Nanobody design against DndE

DndE is a bacterial protein involved in the sulfur modification of DNA. The site addressed here was a largely hydrophobic surface formed by several helices and bordered by loops, including the C-terminal tail.

Target sequence: MIGAPVETVRVNELGKRHLSTLKRRTGIKNWNVICRWALCLSLADPSRPPVIDKGNWSNVEMSWSTFAGQYRELYALVLQARCQQDGFEGGQEVLAEQFRLHLHRGLTNLVSREETRDLKGFLGLVAS

Starting nanobody (VHH) sequence: EVQLVESGGGLVQAGGSLRLSCVASGINFDFLFLAWYRQPPGNERDWVATILGSIIVYADSVKGRFTVSRDNAKNTLYLQMNSLEPEDTATYYCWDALEDIWGQGTLVTVSS

In silico complex, binder last:
Amino acid sequence: MIGAPVETVRVNELGKRHLSTLKRRTGIKNWNVICRWALCLSLADPSRPPVIDKGNWSNVEMSWSTFAGQYRELYALVLQARCQQDGFEGGQEVLAEQFRLHLHRGLTNLVSREETRDLKGFLGLVAS
Amino acid sequence: EVQLVESGGGLVQAGGSLRLSCVASGINFDFLFLAWYRQPPGNERDWVATILGSIIVYADSVKGRFTVSRDNAKNTLYLQMNSLEPEDTATYYCWDALEDIWGQGTLVTVSS
């Protein structure tokens, strides 16, 4: 059994702005849905995620269980596999940091794509 | 819309091999997040393997025996199963993690 990379999923102020924009564009009501797709988009990108601004965390947070739903172990497992693929040492602090980097890169990448201008485009991005 | 159709199940002797296919439509293979699950008779579904982009992870019980691969031109995910054991007997399902959509399943029976 693989444990959660973080107990609480948080985003910085830029991440919150991206989530708000994506929610407005797509009509998707649940933050966890958008965050899960953001994480997976970033994990599928072979490049390493850039550093993020750690200076100002927003009020947007959710538990790992809320983020991942009934597939909590699966998301933790794919994150761990990506970290190993990138050559990082195991450990809780490394997993937590990589989770935050991938989540935030994913939000930035989602908001930057033309496909996320509305719900049809968003579904086409992840399902076409 | 996403649709998943599994095939390739059947009866095989212990120690044998079998390749399952999952033909997926409506999936962007550049953003592929699929999994194989199996349901042994009378039991709950068990996770087998997952693919997300270039990341492939396996359950401990199948590591070294099962291999996931894909053919983007055919929109098909494969599960190559080697060194099969009677405990591998199950209905095998393909699952889309982001849409939460399951295929119909394909039955694999491993005899002694």

Residues were numbered sequentially along each chain, without an antibody numbering scheme. All structures and outcomes were computed, with each verdict resting on the score of a predicted interface rather than on an experiment.

In the starting model, nanobody F33 lay against target C40, L74 and Y75, while nanobody L52 and I55 together covered target C40, L43, V78 and R82. CDR3 reached target W37, Y71 and L74. Each trial made one mutation in the nanobody and was compared with the reference, meaning the best design up to that point.

1. A to G at position 97, in CDR3, was favored by the calculation and became the reference. The alanine had only grazed target L74 and Y75, and the glycine still grazed Y75. Next door, the backbone of nanobody L98 gained a hydrogen bond to target W37, although nanobody I55 lost its packing against target L43. Glycine's flexibility may have helped the loop settle into that bond.

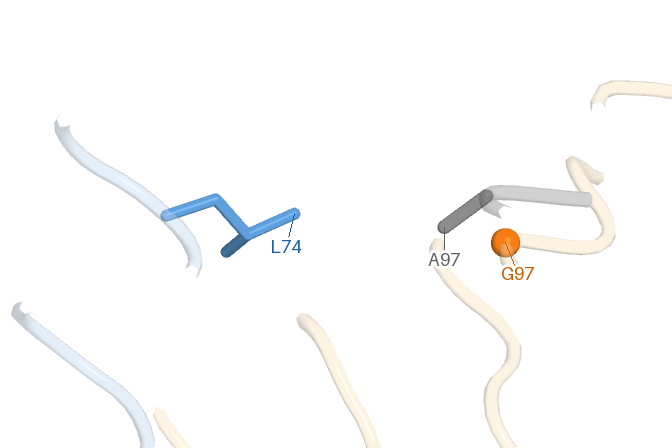
A to G at position 97 near target L74, with the old side chain in gray, the new one in orange and target residues in blue. Only one of the repeated predictions is pictured each time, with dashes for its possible hydrogen bonds; the description keeps to bonds found in a majority of the models.

2. I to D at position 55, in CDR2, was strongly disfavored by the calculation. The isoleucine had rested against target R82. Aspartate might seem a natural partner for arginine, but the model could not place it reliably, so any penalty for putting a charge at this hydrophobic position remained an inference.

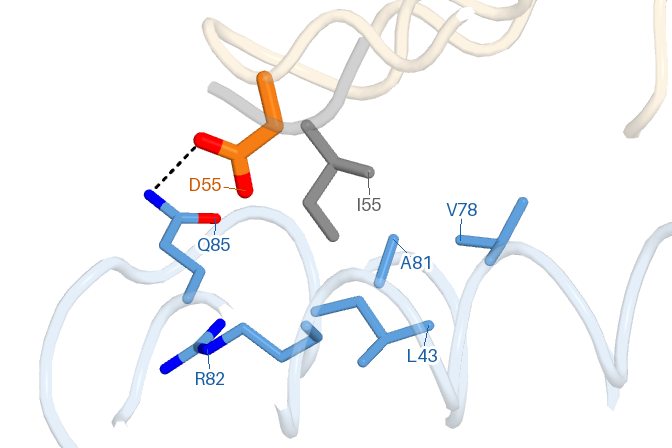
I to D at position 55, with target L43, V78, A81, R82 and Q85.

3. L to M at position 52, in CDR2, was inferior by the score. Both side chains packed against target C40, L43 and V78, and nanobody I55 even added a contact with V78. The contacts did not explain the drop, though branched leucine may have fitted this patch better than the more flexible methionine.

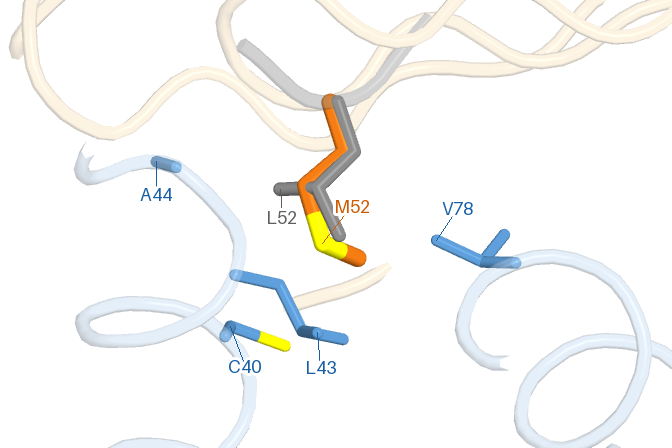
L to M at position 52, with target C40, L43, A44 and V78.

4. D to E at position 30, in CDR1, left the score about level, and the reference was retained. The aspartate had brushed target A44, whereas the longer glutamate formed a salt bridge with target R113. Ion pairs at the edge of an interface compete with water, which could explain the lack of benefit.

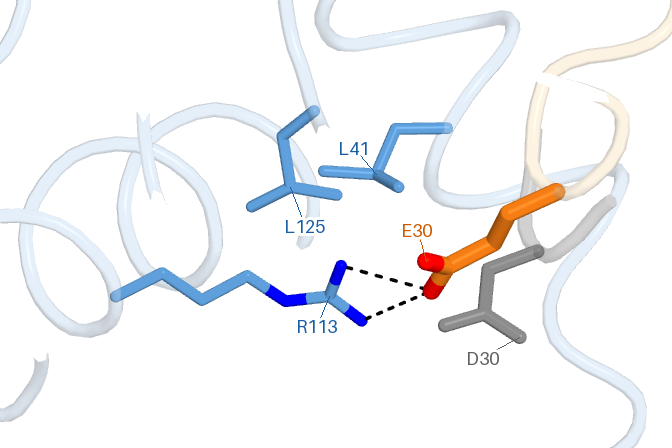
D to E at position 30, with target L41, R113 and L125.

5. L to P at position 52 was far inferior by the score. Of leucine's target partners C40, L43 and V78, proline kept only V78. The hydrogen bond from nanobody L98 to target W37 also disappeared, and new packing by CDR1 did not compensate. Proline's short ring probably left the hydrophobic patch poorly covered and may have strained the backbone.

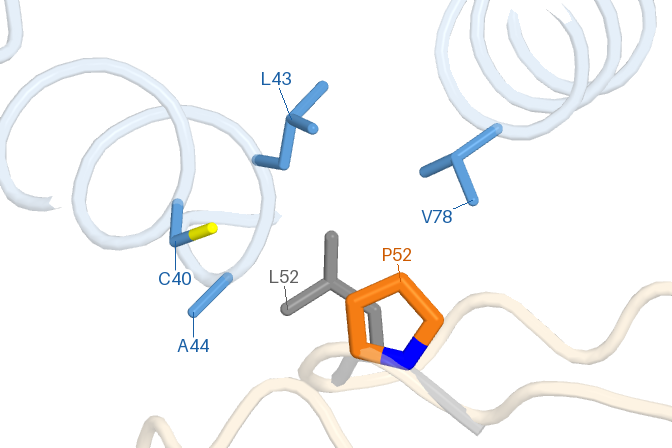
L to P at position 52, with target C40, L43, A44 and V78.

6. G to M at position 97 was neutral in the calculation, so glycine stayed. Where glycine had hardly reached the target, methionine packed against C40, L74 and Y75. However, nanobody F33 lost target L74 and Y75, and nanobody L52 lost target V78, with both picking up target A44. The methionine seemed mainly to take over surface that was already covered.

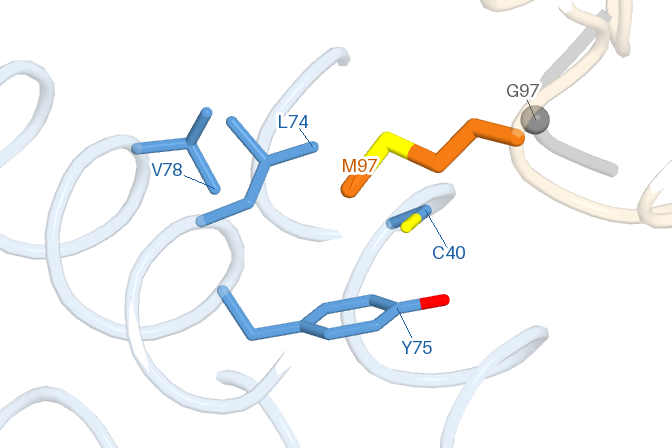
G to M at position 97, with target C40, L74, Y75 and V78.

7. G to M at position 53, in CDR2, was disfavored by the calculation. A glancing contact with target A44 became full packing, and further contacts appeared elsewhere, including nanobody F31 on the same alanine. These gains did not account for the result. The CDR2 turn may have needed glycine's small size or backbone freedom.

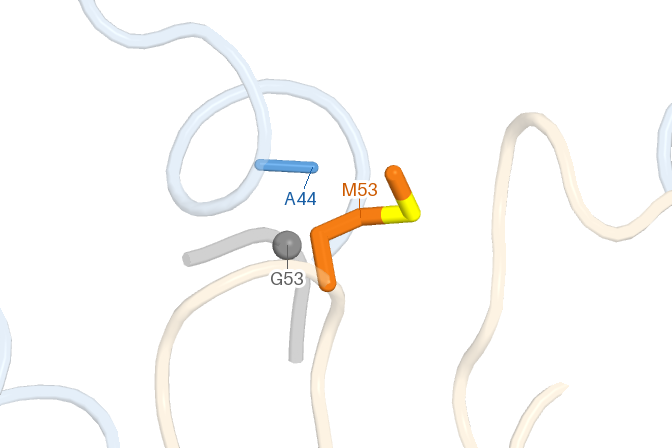
G to M at position 53, with target A44.

8. I to S at position 55 was heavily disfavored by the calculation. Serine made a hydrogen bond to target Q85 but gave up the packing against target R82. A small polar group was apparently a poor substitute for a hydrocarbon side chain, which can lie along the nonpolar stem of an arginine.

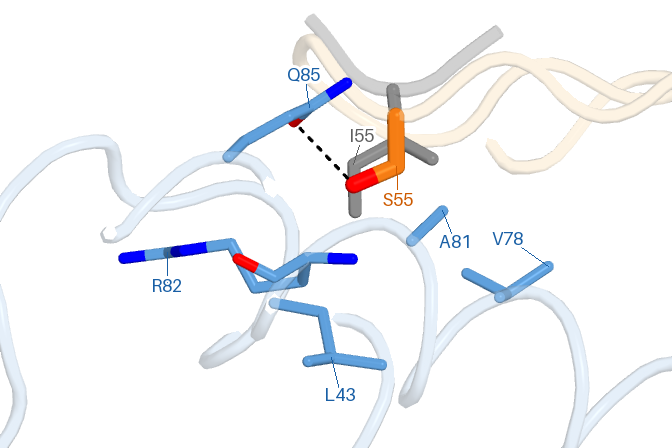
I to S at position 55, with target L43, V78, A81, R82 and Q85.

9. F to V at position 31, in CDR1, scored about the same as the reference and was not kept. The phenylalanine had packed against target L41, while valine only skimmed target L41, L125 and V126. The aromatic ring therefore seemed to contribute little here.

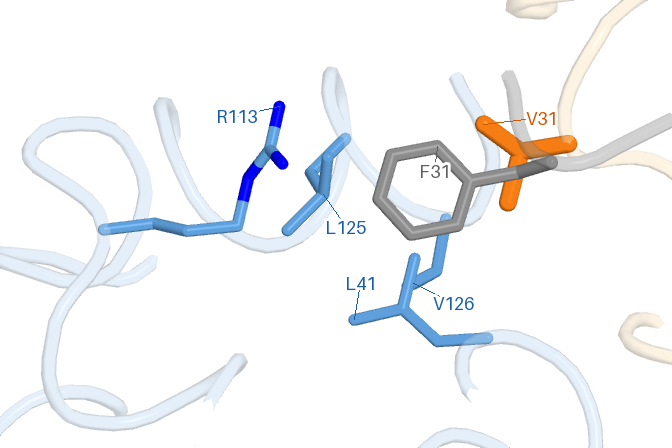
F to V at position 31, with target L41, R113, L125 and V126.

10. F to K at position 33, in CDR1, was greatly inferior by the score. The ring had sat against target C40, L74 and Y75, which lysine touched only lightly. Nanobody T50 lost its packing on target L74, and the hydrogen bonds from nanobody W95 and L98 to target Y71 and W37, respectively, were lost too. A charge in this nonpolar patch probably unsettled the surrounding interface.

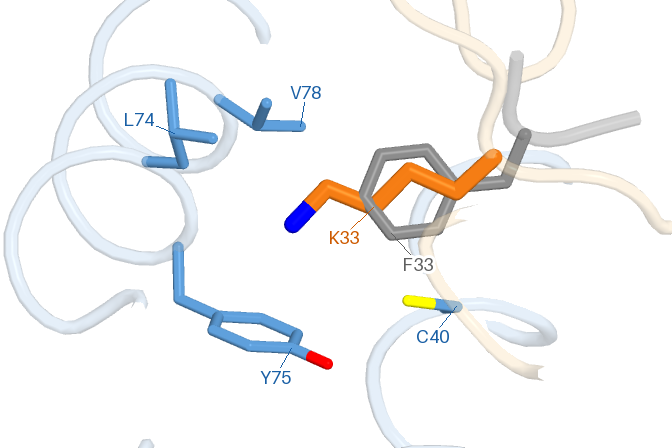
F to K at position 33, with target C40, L74, Y75 and V78.

11. G to N at position 26, in CDR1, made no appreciable difference to the score and was set aside. The glycine had no consistent target contact. With asparagine, the backbones of nanobody positions 26 and 27 both formed hydrogen bonds to target S128. That residue ends the chain, where mobility may limit the value of such bonds.

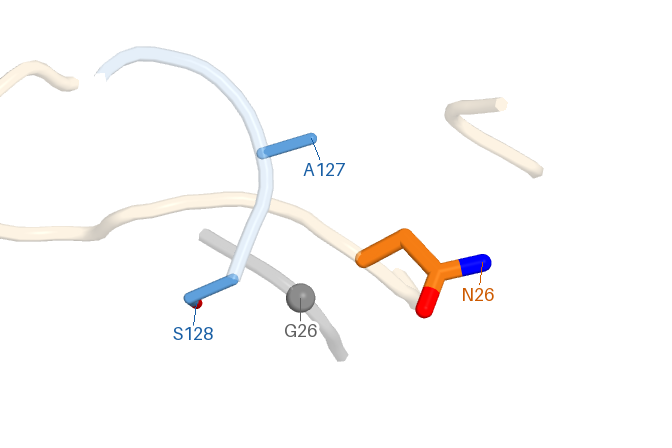
G to N at position 26, with target A127 and S128.

12. I to Q at position 55 was far inferior by the score. Glutamine preserved the packing against target R82 and added a hydrogen bond to the backbone of target L43, while nanobody V57 gained target A81. The contacts alone gave no reason for the loss. Taken with aspartate and serine, the result suggested that this position needed a nonpolar side chain.

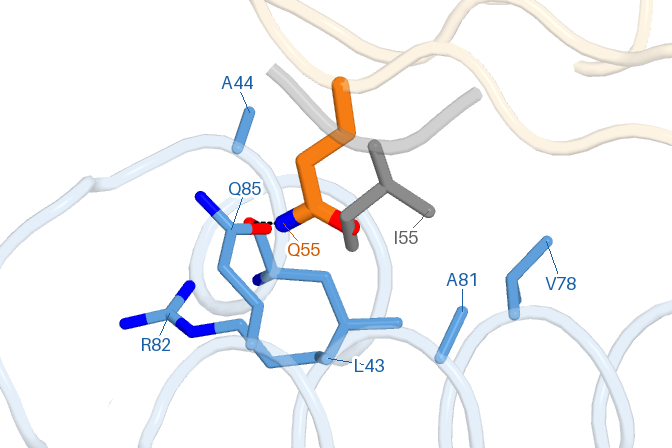
I to Q at position 55, with target L43, A44, V78, A81, R82 and Q85.

13. F to G at position 33 was strongly disfavored by the calculation. Removing the ring abolished its packing against target C40, L74 and Y75, and nanobody L98 again lost its hydrogen bond to target W37. Extra contacts from nanobody N28 and I55 did not offset what was probably a cavity in the middle of the interface.

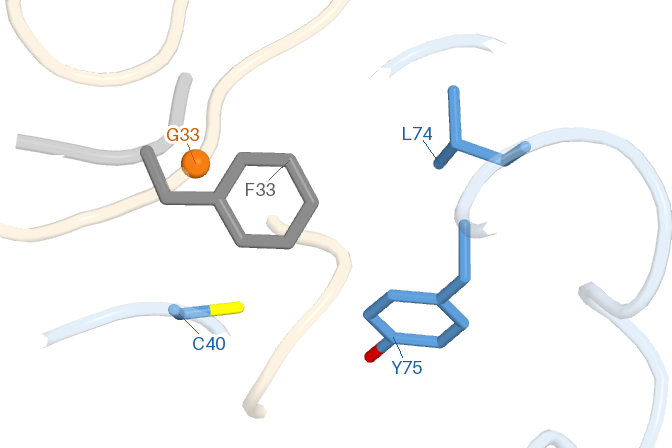
F to G at position 33, with target C40, L74 and Y75.

14. F to Y at position 33 was far inferior by the score. Tyrosine adds only a hydroxyl to the ring that had lain on target C40, L74 and Y75, yet the model found no dependable placement for it. The patch may have lacked room or a partner for that polar group.

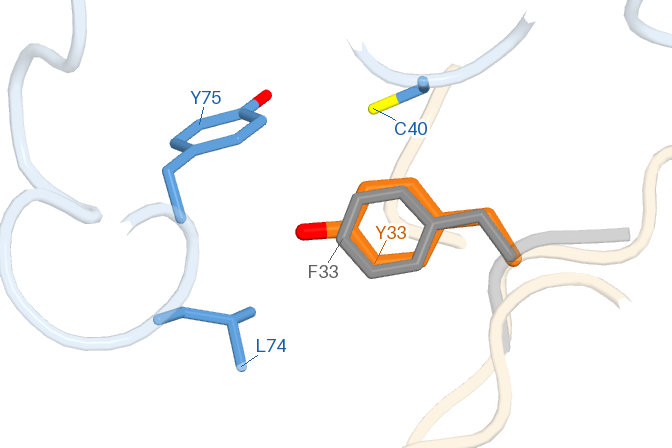
F to Y at position 33, with target C40, L74 and Y75.

15. G to Y at position 53 was heavily disfavored by the calculation. Like methionine, tyrosine pressed against target A44, which glycine had scarcely reached, and nanobody I55 gained target V78. The larger penalty for the bulkier residue was consistent with crowding or strain in the turn.

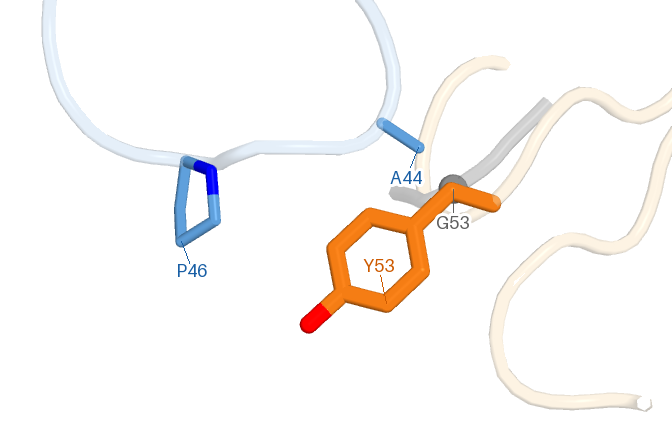
G to Y at position 53, with target A44 and P46.

16. E to R at position 99, in CDR3, was superior by the score and joined G97 in the reference. The glutamate had made only faint contact with target L123, V126 and A127. Arginine lay against target W37 and formed a hydrogen bond to the backbone of target L123, while nanobody N28 gained packing on target V126. Arginine's flat, positive head suits both an aromatic ring and a backbone carbonyl, which plausibly explained the gain.

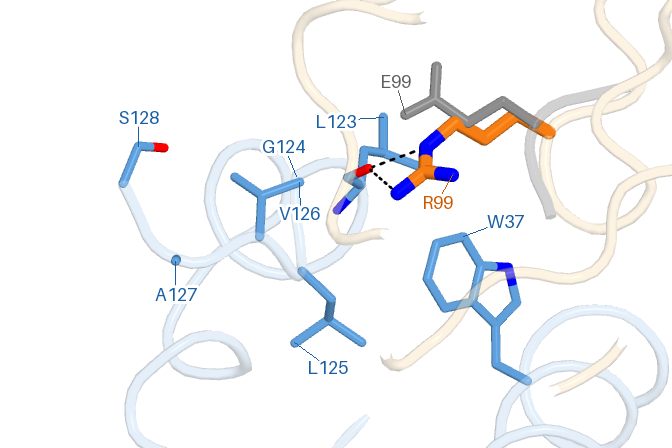
E to R at position 99, with target W37 and the stretch from L123 to S128.

17. F to L at position 31 was neither favored nor disfavored by the calculation, and phenylalanine remained. In the current reference the ring contacted target L41 and L125, and leucine held on to L41 alone. As with valine, a smaller hydrophobic side chain appeared sufficient.

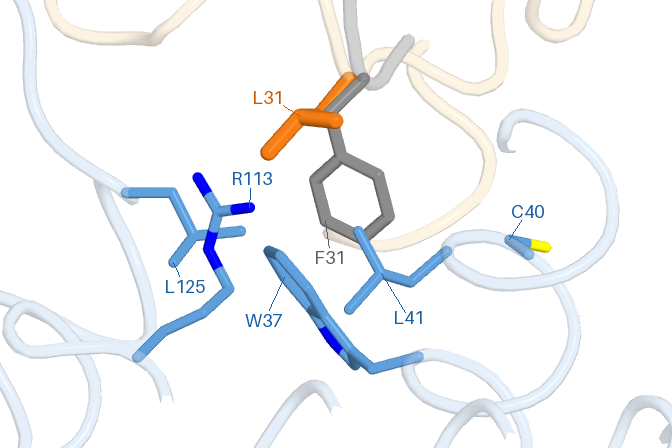
F to L at position 31, with target W37, C40, L41, R113 and L125.

18. G to T at position 26 was on a par with the reference and was not adopted. The glycine had lightly touched target G124 and V126, whereas threonine made a main-chain hydrogen bond with the backbone of target S128. As with asparagine, a bond to the end of the chain brought no evident advantage.

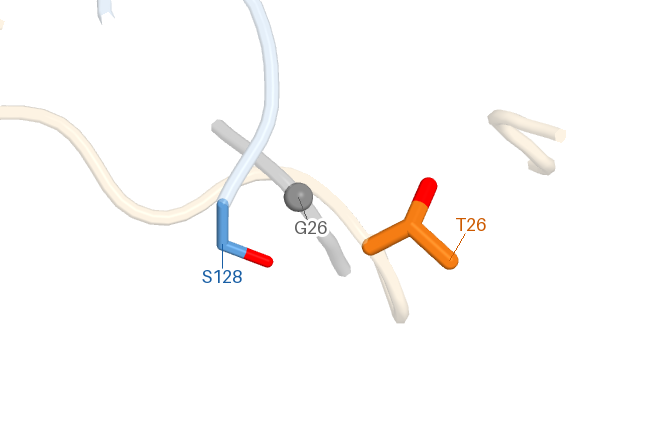
G to T at position 26, with target S128.

19. D to N at position 100, in CDR3, was favored by the calculation and became the reference. The aspartate's hydrogen bond to target Y71 gave way to a marginal contact, and nanobody N28 lost its packing on target V126, so the contacts did not explain the improvement. One possibility was that a neutral amide cost less to bring near this surface than a negative charge.

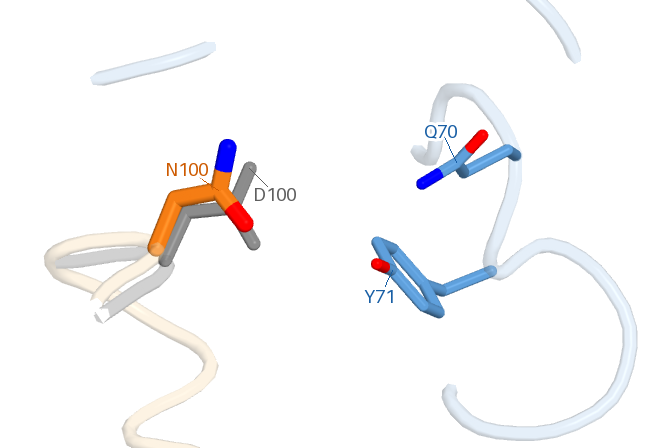
D to N at position 100, with target Q70 and Y71.

The best design combined A to G at position 97, E to R at position 99 and D to N at position 100, all in CDR3. It was far superior to the starting nanobody by the score, and its interface was predicted with confidence.

Final sequence: EVQLVESGGGLVQAGGSLRLSCVASGINFDFLFLAWYRQPPGNERDWVATILGSIIVYADSVKGRFTVSRDNAKNTLYLQMNSLEPEDTATYYCWDGLRNIWGQGTLVTVSS

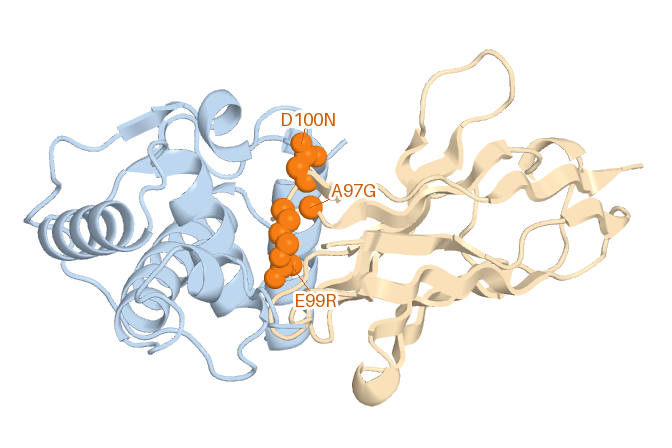
The final complex, with the target in pale blue, the nanobody in pale orange and the side chains that differ from the start as orange spheres.

Against DndE, the predictions favored a closely fitted hydrophobic core on the helical surface. Nanobody F33 covered target C40, L74 and Y75, nanobody L52 covered target C40, L43, A44 and V78, and nanobody I55 lay on target V78 and R82. Among the residues tried, position 33 needed a plain phenyl ring and positions 52 and 55 needed branched aliphatic side chains, with glycine at position 53. Nanobody W47, T50, V57, W95 and L98 supplied further packing but were not varied. In CDR3, the calculation preferred glycine over alanine at position 97, with methionine about equal to glycine, along with an arginine at 99 reaching target W37 and L123 and a neutral amide at 100.

The predictions argued against polar or charged residues at nanobody positions 33 and 55, removal of the ring at 33, proline or methionine at 52, and bulk at 53. Positions 26, 30 and 31 tolerated the mutations tried, but new polar contacts with target R113 or S128 at the rim offered no computed advantage.